# Changing a nanobody against a winged helix-turn-helix regulator

The target is a winged helix-turn-helix transcriptional regulator from a Clostridiaceae bacterium.

Target sequence: MDRIELEKRADMIKAISHPDRLCIVFGLCRHQCNVGQIQNKLGLSQSGLSQHLAKLKAAGIIRGERNGKQICYHVVDGLARDVVELVFIGLDMTEEDCF

Starting nanobody, numbered sequentially along the chain: QVQLVESGGGSVQAGGSLRLSCAASGRTLSDSIVAWFRQAPGKERENVAVIDVKYGVTYYAESVKGRFTISRDNAKNTVYLQMNSLKPEDTAVYYCAAVERGLFGGRRPSDYAYWGQGTQVTVSS

Computed backbone of the complex, before any changes:
């Protein structure tokens, strides 16, 4: 039982081991929806953003919901949120710096 | 609603020490990011130190690193700033500030939702 949870947590850490994915989680904690804003501010191609979102989704960190013509993403893993917030301790960044 | 009350300010000679306290009421700080800021006359409010109270992870501004220590006492619902080797340039009003975890409290005053009234620290040559 605890081994399965350890493997899940290792997969979560692997999924956030990228500066763009750290920024995506940070931004989604404060503002959900509008994937285009995330893409533009990070300078990502549409396919690059889709790959990052797919990795976060596969690890269970985020969930997407269709809202009209766009998909809104939510951070749904509390441990992942905690870890990312710890990584940001002492960084001179705002939500706007990632978006 | 959380209320924050600073205490422990005062006057001290250069090289001295003071310990500031930030006591919270209304809710616990255990799920908060807490920071100390200071504002000298004619200057902008600047971050001094940050603590993630849940995990004990800390950050210090370069100007105070090695001299100041931020810590917590969850039983007393209090965060402290131990200030050693004080210098005249540390003279300022010191504020504690808090925000719930998940909102990413950092180094900017705008990151924080709750503020104390401040306590004066004066360091004489």
């Amino acid at each position: 039982m605890d081994r399965i949870e350890l493997e899940k947590r290792a997969d979560m850490i692997k999924a956030i081991s990228h500066p763009d994915r750290l920024c995506i989680v940070f931004g989604l904690c404060r503002h959900q929806c509008n994937v285009g804003q995330i893409q533009n501010k990070l300078g990502l191609s549409q396919s690059g953003l889709s790959q990052h979102l797919a990795k976060l989704k596969a690890a269970g960190i985020i969930r997407g919901e269709r809202n009209g013509k766009q998909i809104c993403y939510h951070v749904v893993d509390g441990l992942a949120r905690d870890v990312v917030e710890l990584v940001f301790i002492g960084l001179d960044m705002t939500e706007e710096d990632c978006f | 609603q959380v209320q924050l009350v600073e205490s422990g300010g005062g006057s001290v000679q250069a090289g001295g020490s003071l310990r500031l306290s930030c006591a919270a009421s209304g809710r616990t700080l255990s799920d908060s990011i807490v920071a100390w800021f200071r504002q000298a006359p004619g200057k902008e409010r600047e971050n001094v130190a940050v603590i993630d109270v849940k995990y004990g992870v800390t950050y210090y501004a370069e100007s105070v690193k090695g001299r100041f220590t931020i810590s917590r006492d969850n039983a007393k619902n209090t965060v402290y700033l131990q200030m050693n080797s004080l210098k005249p340039e540390d003279t300022a009003v010191y504020y504690c500030a808090a925000v719930e975890r998940g909102l990413f409290g950092g180094r900017r005053p705008s990151d924080y939702a709750y503020w104390g009234q401040g306590t004066q620290v004066t360091v004489s040559s």

All structures and outcomes here are computed predictions, untested by experiment.

## Design 1: Y to M at position 55, R to K at 101, G to P at 105

With these three changes installed, the nanobody is predicted to be a far inferior binder. Originally, Y55 in its CDR2 loop hydrogen-bonds to target D82 and rests against L86, while R101 in CDR3 forms salt bridges with target D82 and E85. Binder G105 only grazes the surface. The variant cannot be placed reliably, and no single change can be blamed. The starting nanobody remains the current lead.

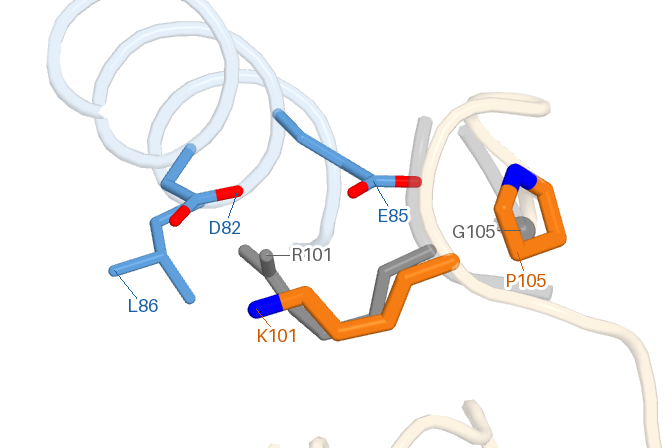
R to K at position 101 and G to P at 105, with old side chains gray, new ones orange, and target D82, E85 and L86 blue. Each close-up shows one of several predicted models, with close polar atoms joined by dashes; the text goes by what most predictions agree on, which may be fewer bonds.

## Design 2: Y to N at position 59

Asparagine at this CDR2 position neither helps nor hurts predicted binding. The tyrosine lies against target G90, whereas asparagine just brushes I89 and G90, and binder R107 also loses its packing there. These contacts appear to contribute little. The change is not kept.

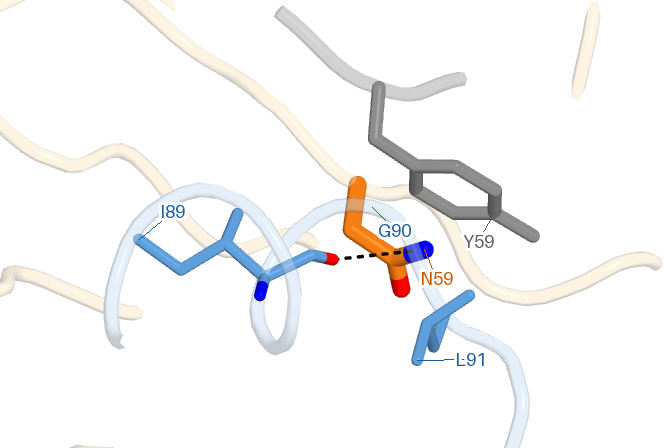
Y to N at position 59, beside target I89, G90 and L91.

## Design 3: Y to R at position 55

Carrying arginine here, the binder forms a modelled interaction weaker than the current lead's. Arginine could in principle pair with target D82, but no dependable binding arrangement emerges. The flat tyrosine ring probably covers target D82 and L86 better than a flexible, charged chain can, and it stays.

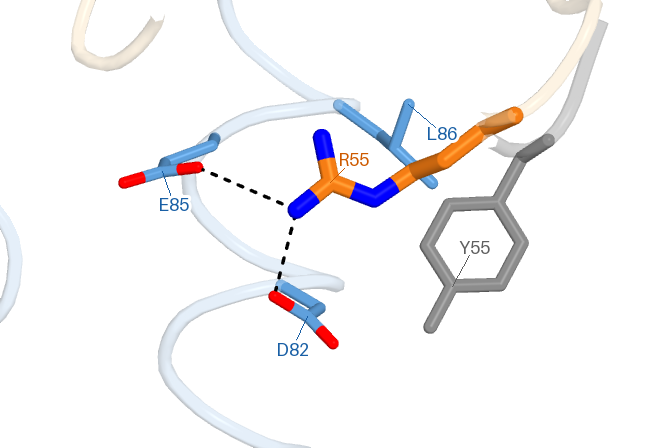
Y to R at position 55, near target D82, E85 and L86.

## Design 4: Y to F at position 55, Y to R at 59, D to L at 111

With these changes, predicted binding improves. Binder F55 gives up the hydrogen bond to target D82 but still covers D82 and L86, and binder R59 lies along target I89 and G90. In CDR3, where D111 scarcely reached target R30, L111 makes a backbone hydrogen bond to it and packs against target T94.

Elsewhere, binder V50 meets target I89, binder R107 and R108 gain hydrogen bonds to the target backbone at L91 and D92, and binder K54 loses its salt bridge to target D82. Removing a negative charge near an acidic stretch of the target may help, although the three effects cannot be separated here. This design becomes the current lead.

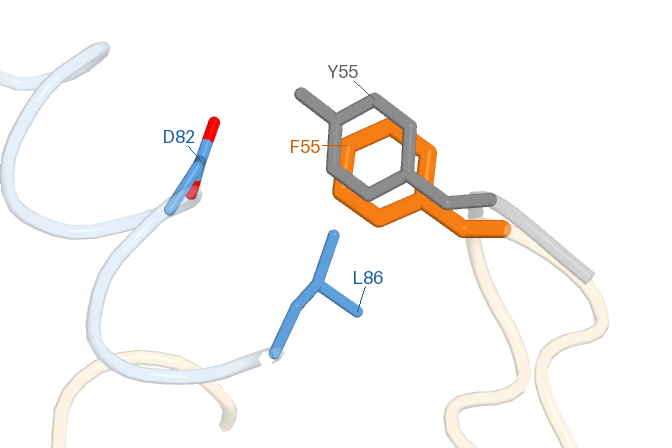
Y to F at position 55, with target D82 and L86.

## Design 5: L to I at position 111

Predicted affinity with isoleucine declines steeply from the current lead. Leucine contacts target R30 and T94, but its isomer yields no trustworthy complex. Isoleucine branches closer to the backbone, which suggests that shape matters here beyond hydrophobicity. Leucine is retained.

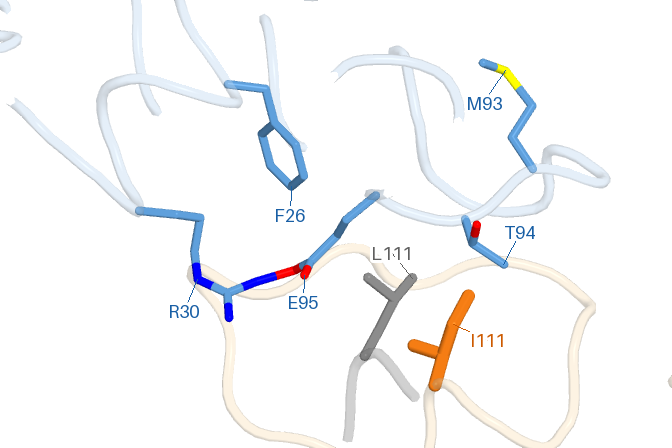
L to I at position 111, among target F26, R30, M93, T94 and E95.

## Design 6: F to W at position 55

The binder with tryptophan is expected to bind less avidly than the current lead. Phenylalanine sits against target D82 and L86, while tryptophan hardly reaches either. The larger double ring apparently cannot settle on this part of the helix, so phenylalanine stays.

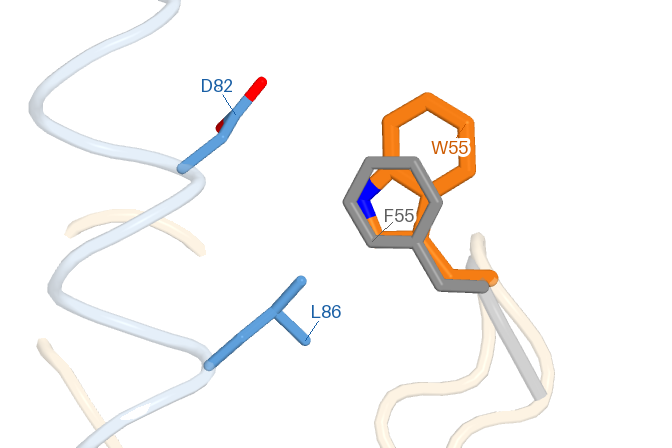
F to W at position 55, beside target D82 and L86.

## Design 7: F to A at position 55, L to Y at 103, R to S at 108

With these changes installed, the model gives a much poorer binder, whose placement is uncertain. Alanine removes the ring covering target D82 and L86. Tyrosine adds bulk where CDR3 makes a backbone hydrogen bond to target R30. Serine lacks the reach and charge of binder R108, which runs along target D92 to T94 and forms salt bridges with D92 and D97. Any of these could contribute, and none is kept.

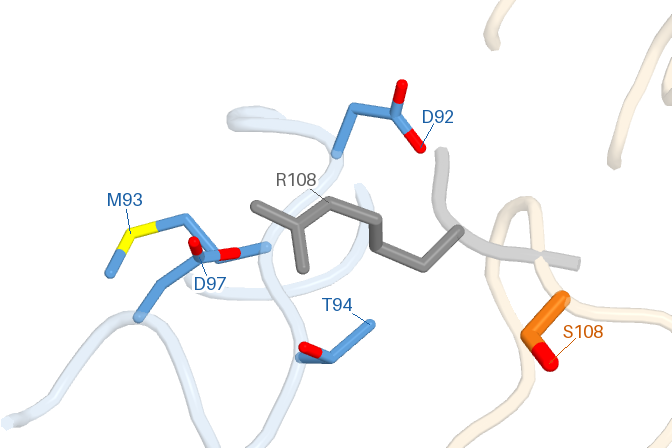
R to S at position 108, with target D92, M93, T94 and D97.

## Design 8: S to R at position 110

Arginine at this CDR3 position helps predicted binding. Serine only skims target R30 and T94, whereas arginine packs against target T94 and E96 and forms salt bridges with E95 and E96. Reaching these acids seems to outweigh both the nearby positive charge of target R30 and a lost hydrogen bond between binder R107 and target G90. This design becomes the current lead.

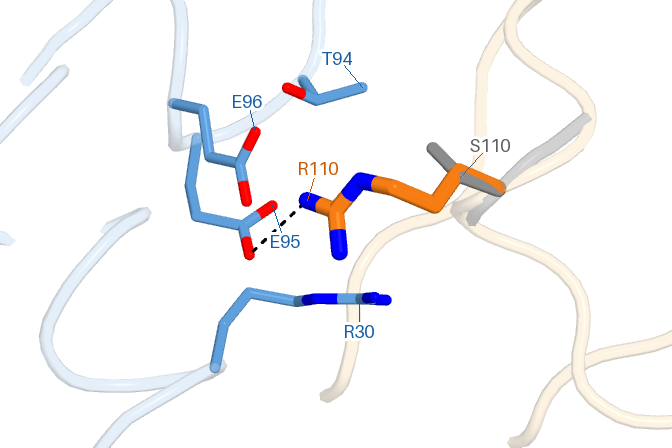
S to R at position 110, with target R30, T94, E95 and E96.

## Design 9: R to Y at position 59

Carrying tyrosine again, the binder forms a stronger predicted interaction than the current lead. The contacts do not explain this, since arginine lies against target I89 and G90, and tyrosine against G90 alone. Design 4 may therefore have improved despite its arginine. The reversion joins the current lead.

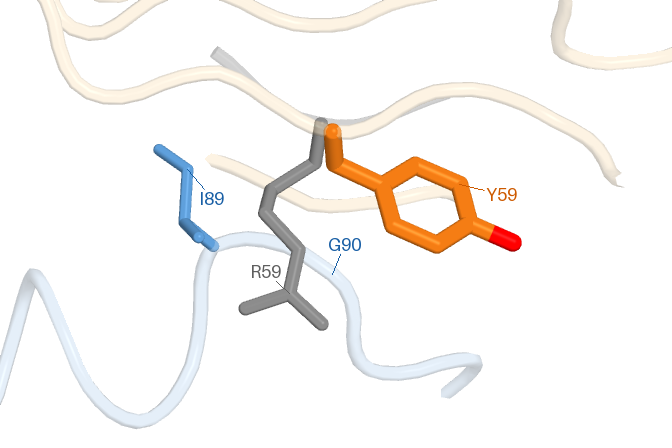
R to Y at position 59, beside target I89 and G90.

## Design 10: D to Y at position 52

With tyrosine at this CDR2 position, predicted binding weakens. The aspartate touches target L86 and sits near the like charge of E85. Tyrosine removes that repulsion and hydrogen-bonds to target D82 and E85. However, binder R101 loses its salt bridge to target E85, and I33 in CDR1 parts from target I89. These losses plausibly exceed the local gain, and aspartate stays.

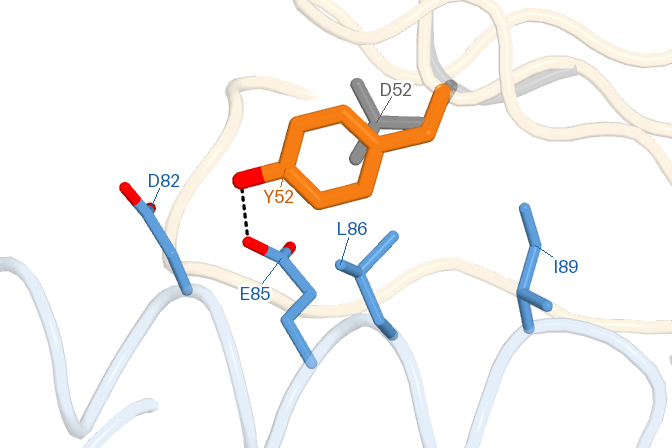
D to Y at position 52, with target D82, E85, L86 and I89.

## Design 11: Y to S at position 59

Computed affinity with serine shows no real departure from the current lead. Like asparagine, serine trades packing against target G90 for a glancing touch on I89 and G90. Since three neutral residues serve about equally, arginine's drawback may be its charge. Tyrosine is retained.

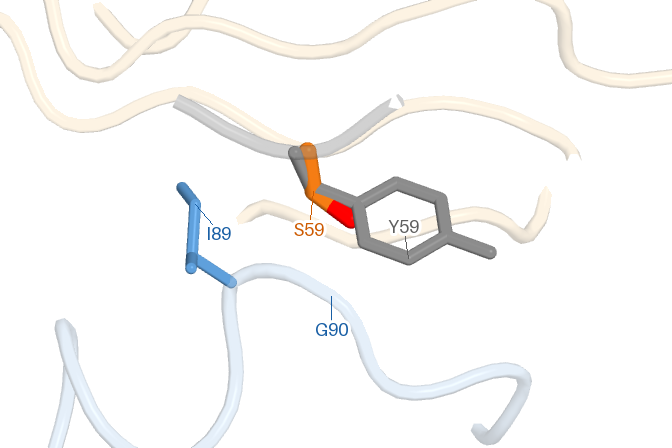
Y to S at position 59, near target I89 and G90.

## Design 12: G to P at position 102, F to M at 104, R to E at 107

The binder with these CDR3 changes is expected to bind far less avidly than the current lead, and it finds no convincing position. In the lead, G102 makes a backbone hydrogen bond to target E85, binder F104 nestles among target F26, C29, V84, E85 and F88, and binder R107 follows target G90 to D92. Proline restricts the backbone, methionine removes the ring, and glutamate may repel target D92. Their separate costs are unknown, and all are dropped.

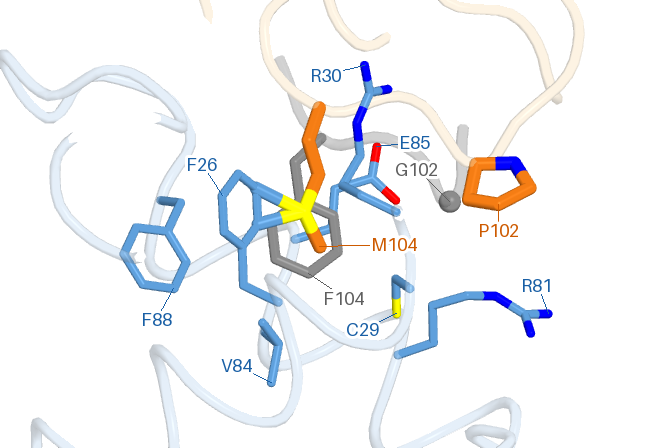
F to M at position 104 and G to P at 102, with target F26, C29, R30, R81, V84, E85 and F88.

## Design 13: V to I at position 57, F to L at 104, G to A at 106

With these changes installed, the nanobody is predicted to be a greatly inferior binder. In the current lead, V57 touches target L86, binder F104 occupies its largely hydrophobic pocket, and binder G106 skims target F88, I89 and L91. Each change is chemically modest, yet together they leave no reliable complex from which to read a cause. None is kept.

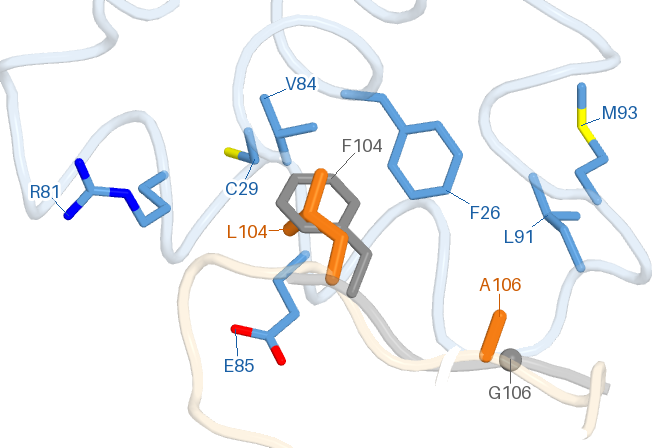
F to L at position 104 and G to A at 106, with target F26, C29, R81, V84, E85, L91 and M93.

## Design 14: L to S at position 111

Serine here badly hurts predicted binding. It hardly reaches target T94, and the effects spread: binder F104 loses target C29 and its backbone hydrogen bond to R30, while picking up target M93, T94 and E95. Binder I33 also leaves target E85. Leucine may thus help hold CDR3 in position, a role that isoleucine's different shape could also upset. Leucine stays.

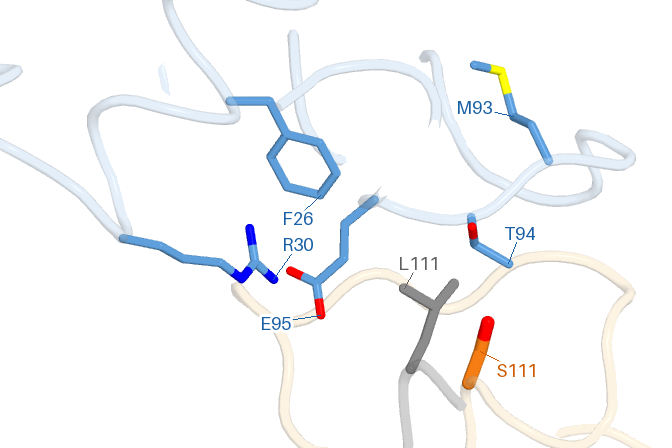
L to S at position 111, among target F26, R30, M93, T94 and E95.

## Design 15: L to I at position 103

Carrying isoleucine here, the binder forms a modelled interaction that roughly matches the current lead's. The backbone hydrogen bond to target R30 survives, and binder L111 gains contact with that residue. A position that works through its backbone can plausibly tolerate a similar side chain. The lead is unchanged.

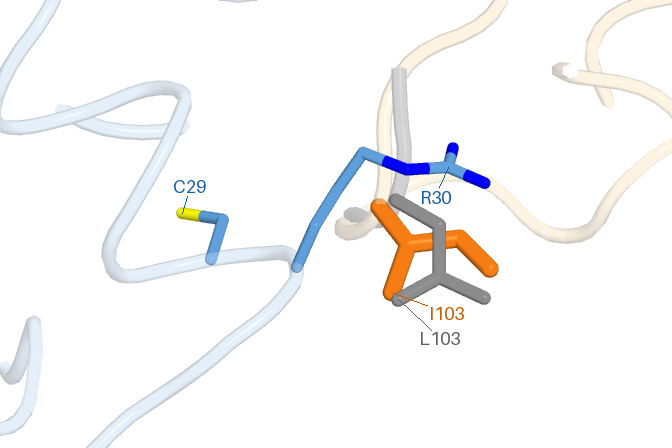
L to I at position 103, beside target C29 and R30.

## Design 16: F to L at position 104

With this change alone, predicted binding weakens sharply. Leucine touches the same target residues and keeps the backbone hydrogen bonds to R30 and E85. Binder G102 and G105 even gain hydrogen bonds, although binder I33 loses target I89. The contacts do not account for so large a drop, but leucine probably fills the pocket less fully and lacks aromatic packing with target F26 and F88. This change could suffice to explain design 13, and it is rejected.

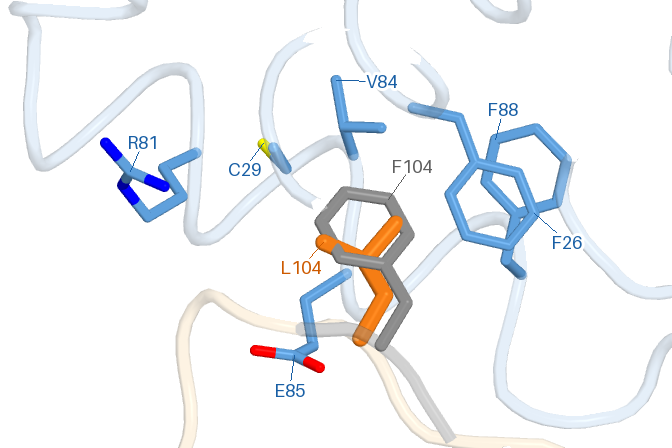
F to L at position 104, among target F26, C29, R81, V84, E85 and F88.

## Design 17: V to L at position 53, F to Y at 55, L to S at 111

Predicted affinity for this combination falls far below the current lead's. Binder position 53 makes no lasting contact with either side chain, while binder Y55 and K54 regain their polar bonds to target D82. However, binder S111 only brushes target M93 and T94, binder L103 loses its hydrogen bond to target R30, and binder F104 again exchanges target C29 for T94. The resemblance to design 14 points to serine as the likely cause. The changes are dropped.

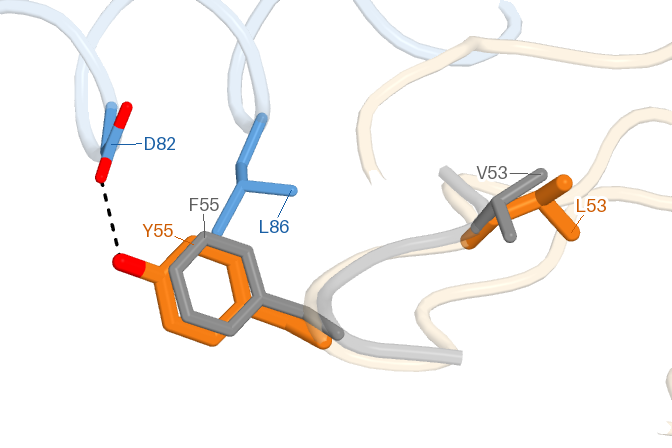
F to Y at position 55 and V to L at 53, with target D82 and L86.

## Design 18: R to L at position 107

The binder with leucine here is expected to bind less avidly than the current lead. Leucine still lies along target G90, L91 and D92, but the backbone-to-backbone hydrogen bond with L91 disappears, as does the contact between binder I33 and target I89. Arginine may align the loop better and suit its acidic surroundings, and it is retained.

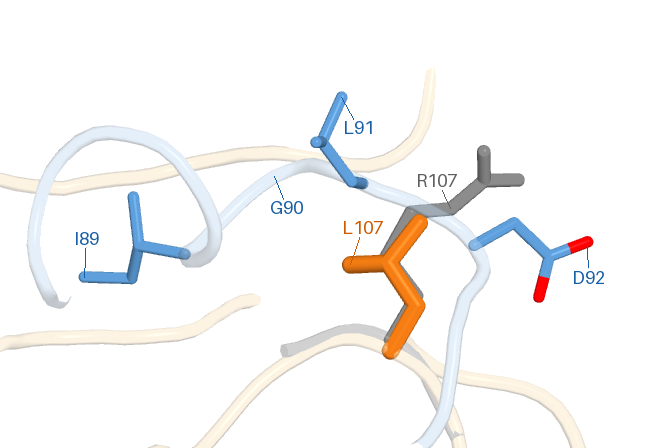
R to L at position 107, beside target I89, G90, L91 and D92.

## The final design

The best design overall is design 9, which is predicted to bind far better than the starting nanobody and has a confidently modelled interface. It carries Y to F at position 55, S to R at position 110 and D to L at position 111.

Final sequence: QVQLVESGGGSVQAGGSLRLSCAASGRTLSDSIVAWFRQAPGKERENVAVIDVKFGVTYYAESVKGRFTISRDNAKNTVYLQMNSLKPEDTAVYYCAAVERGLFGGRRPRLYAYWGQGTQVTVSS

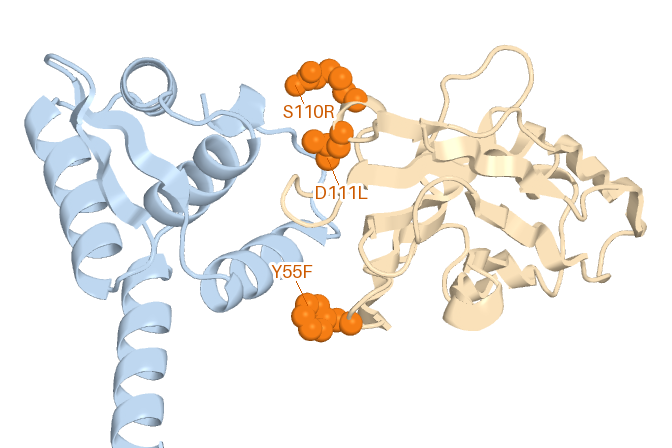
The final complex, with the target pale blue, the binder pale orange and the side chains that differ from the start as orange spheres.

## What this target wants from a binder

The predictions favor a CDR3 anchored by F104 in the pocket lined by target F26, C29, V84 and F88, with L111 against target T94. Around these sit arginines facing the target's acids: binder R101 pairs with D82 and E85, binder R108 with D92 and D97, and binder R110 with E95 and E96, while binder R107 follows the target loop at L91. Single changes support arginine at positions 107 and 110, whereas its value at 101 and 108 is inferred from contacts and combined changes.

In CDR2, the predictions favor a single aromatic ring at position 55, over target D82 and L86, and a neutral residue at 59, where size matters little. They disfavor leucine at 104, isoleucine or serine at 111, tryptophan or arginine at 55, and tyrosine at 52, whose new hydrogen bonds come at the expense of an existing salt bridge.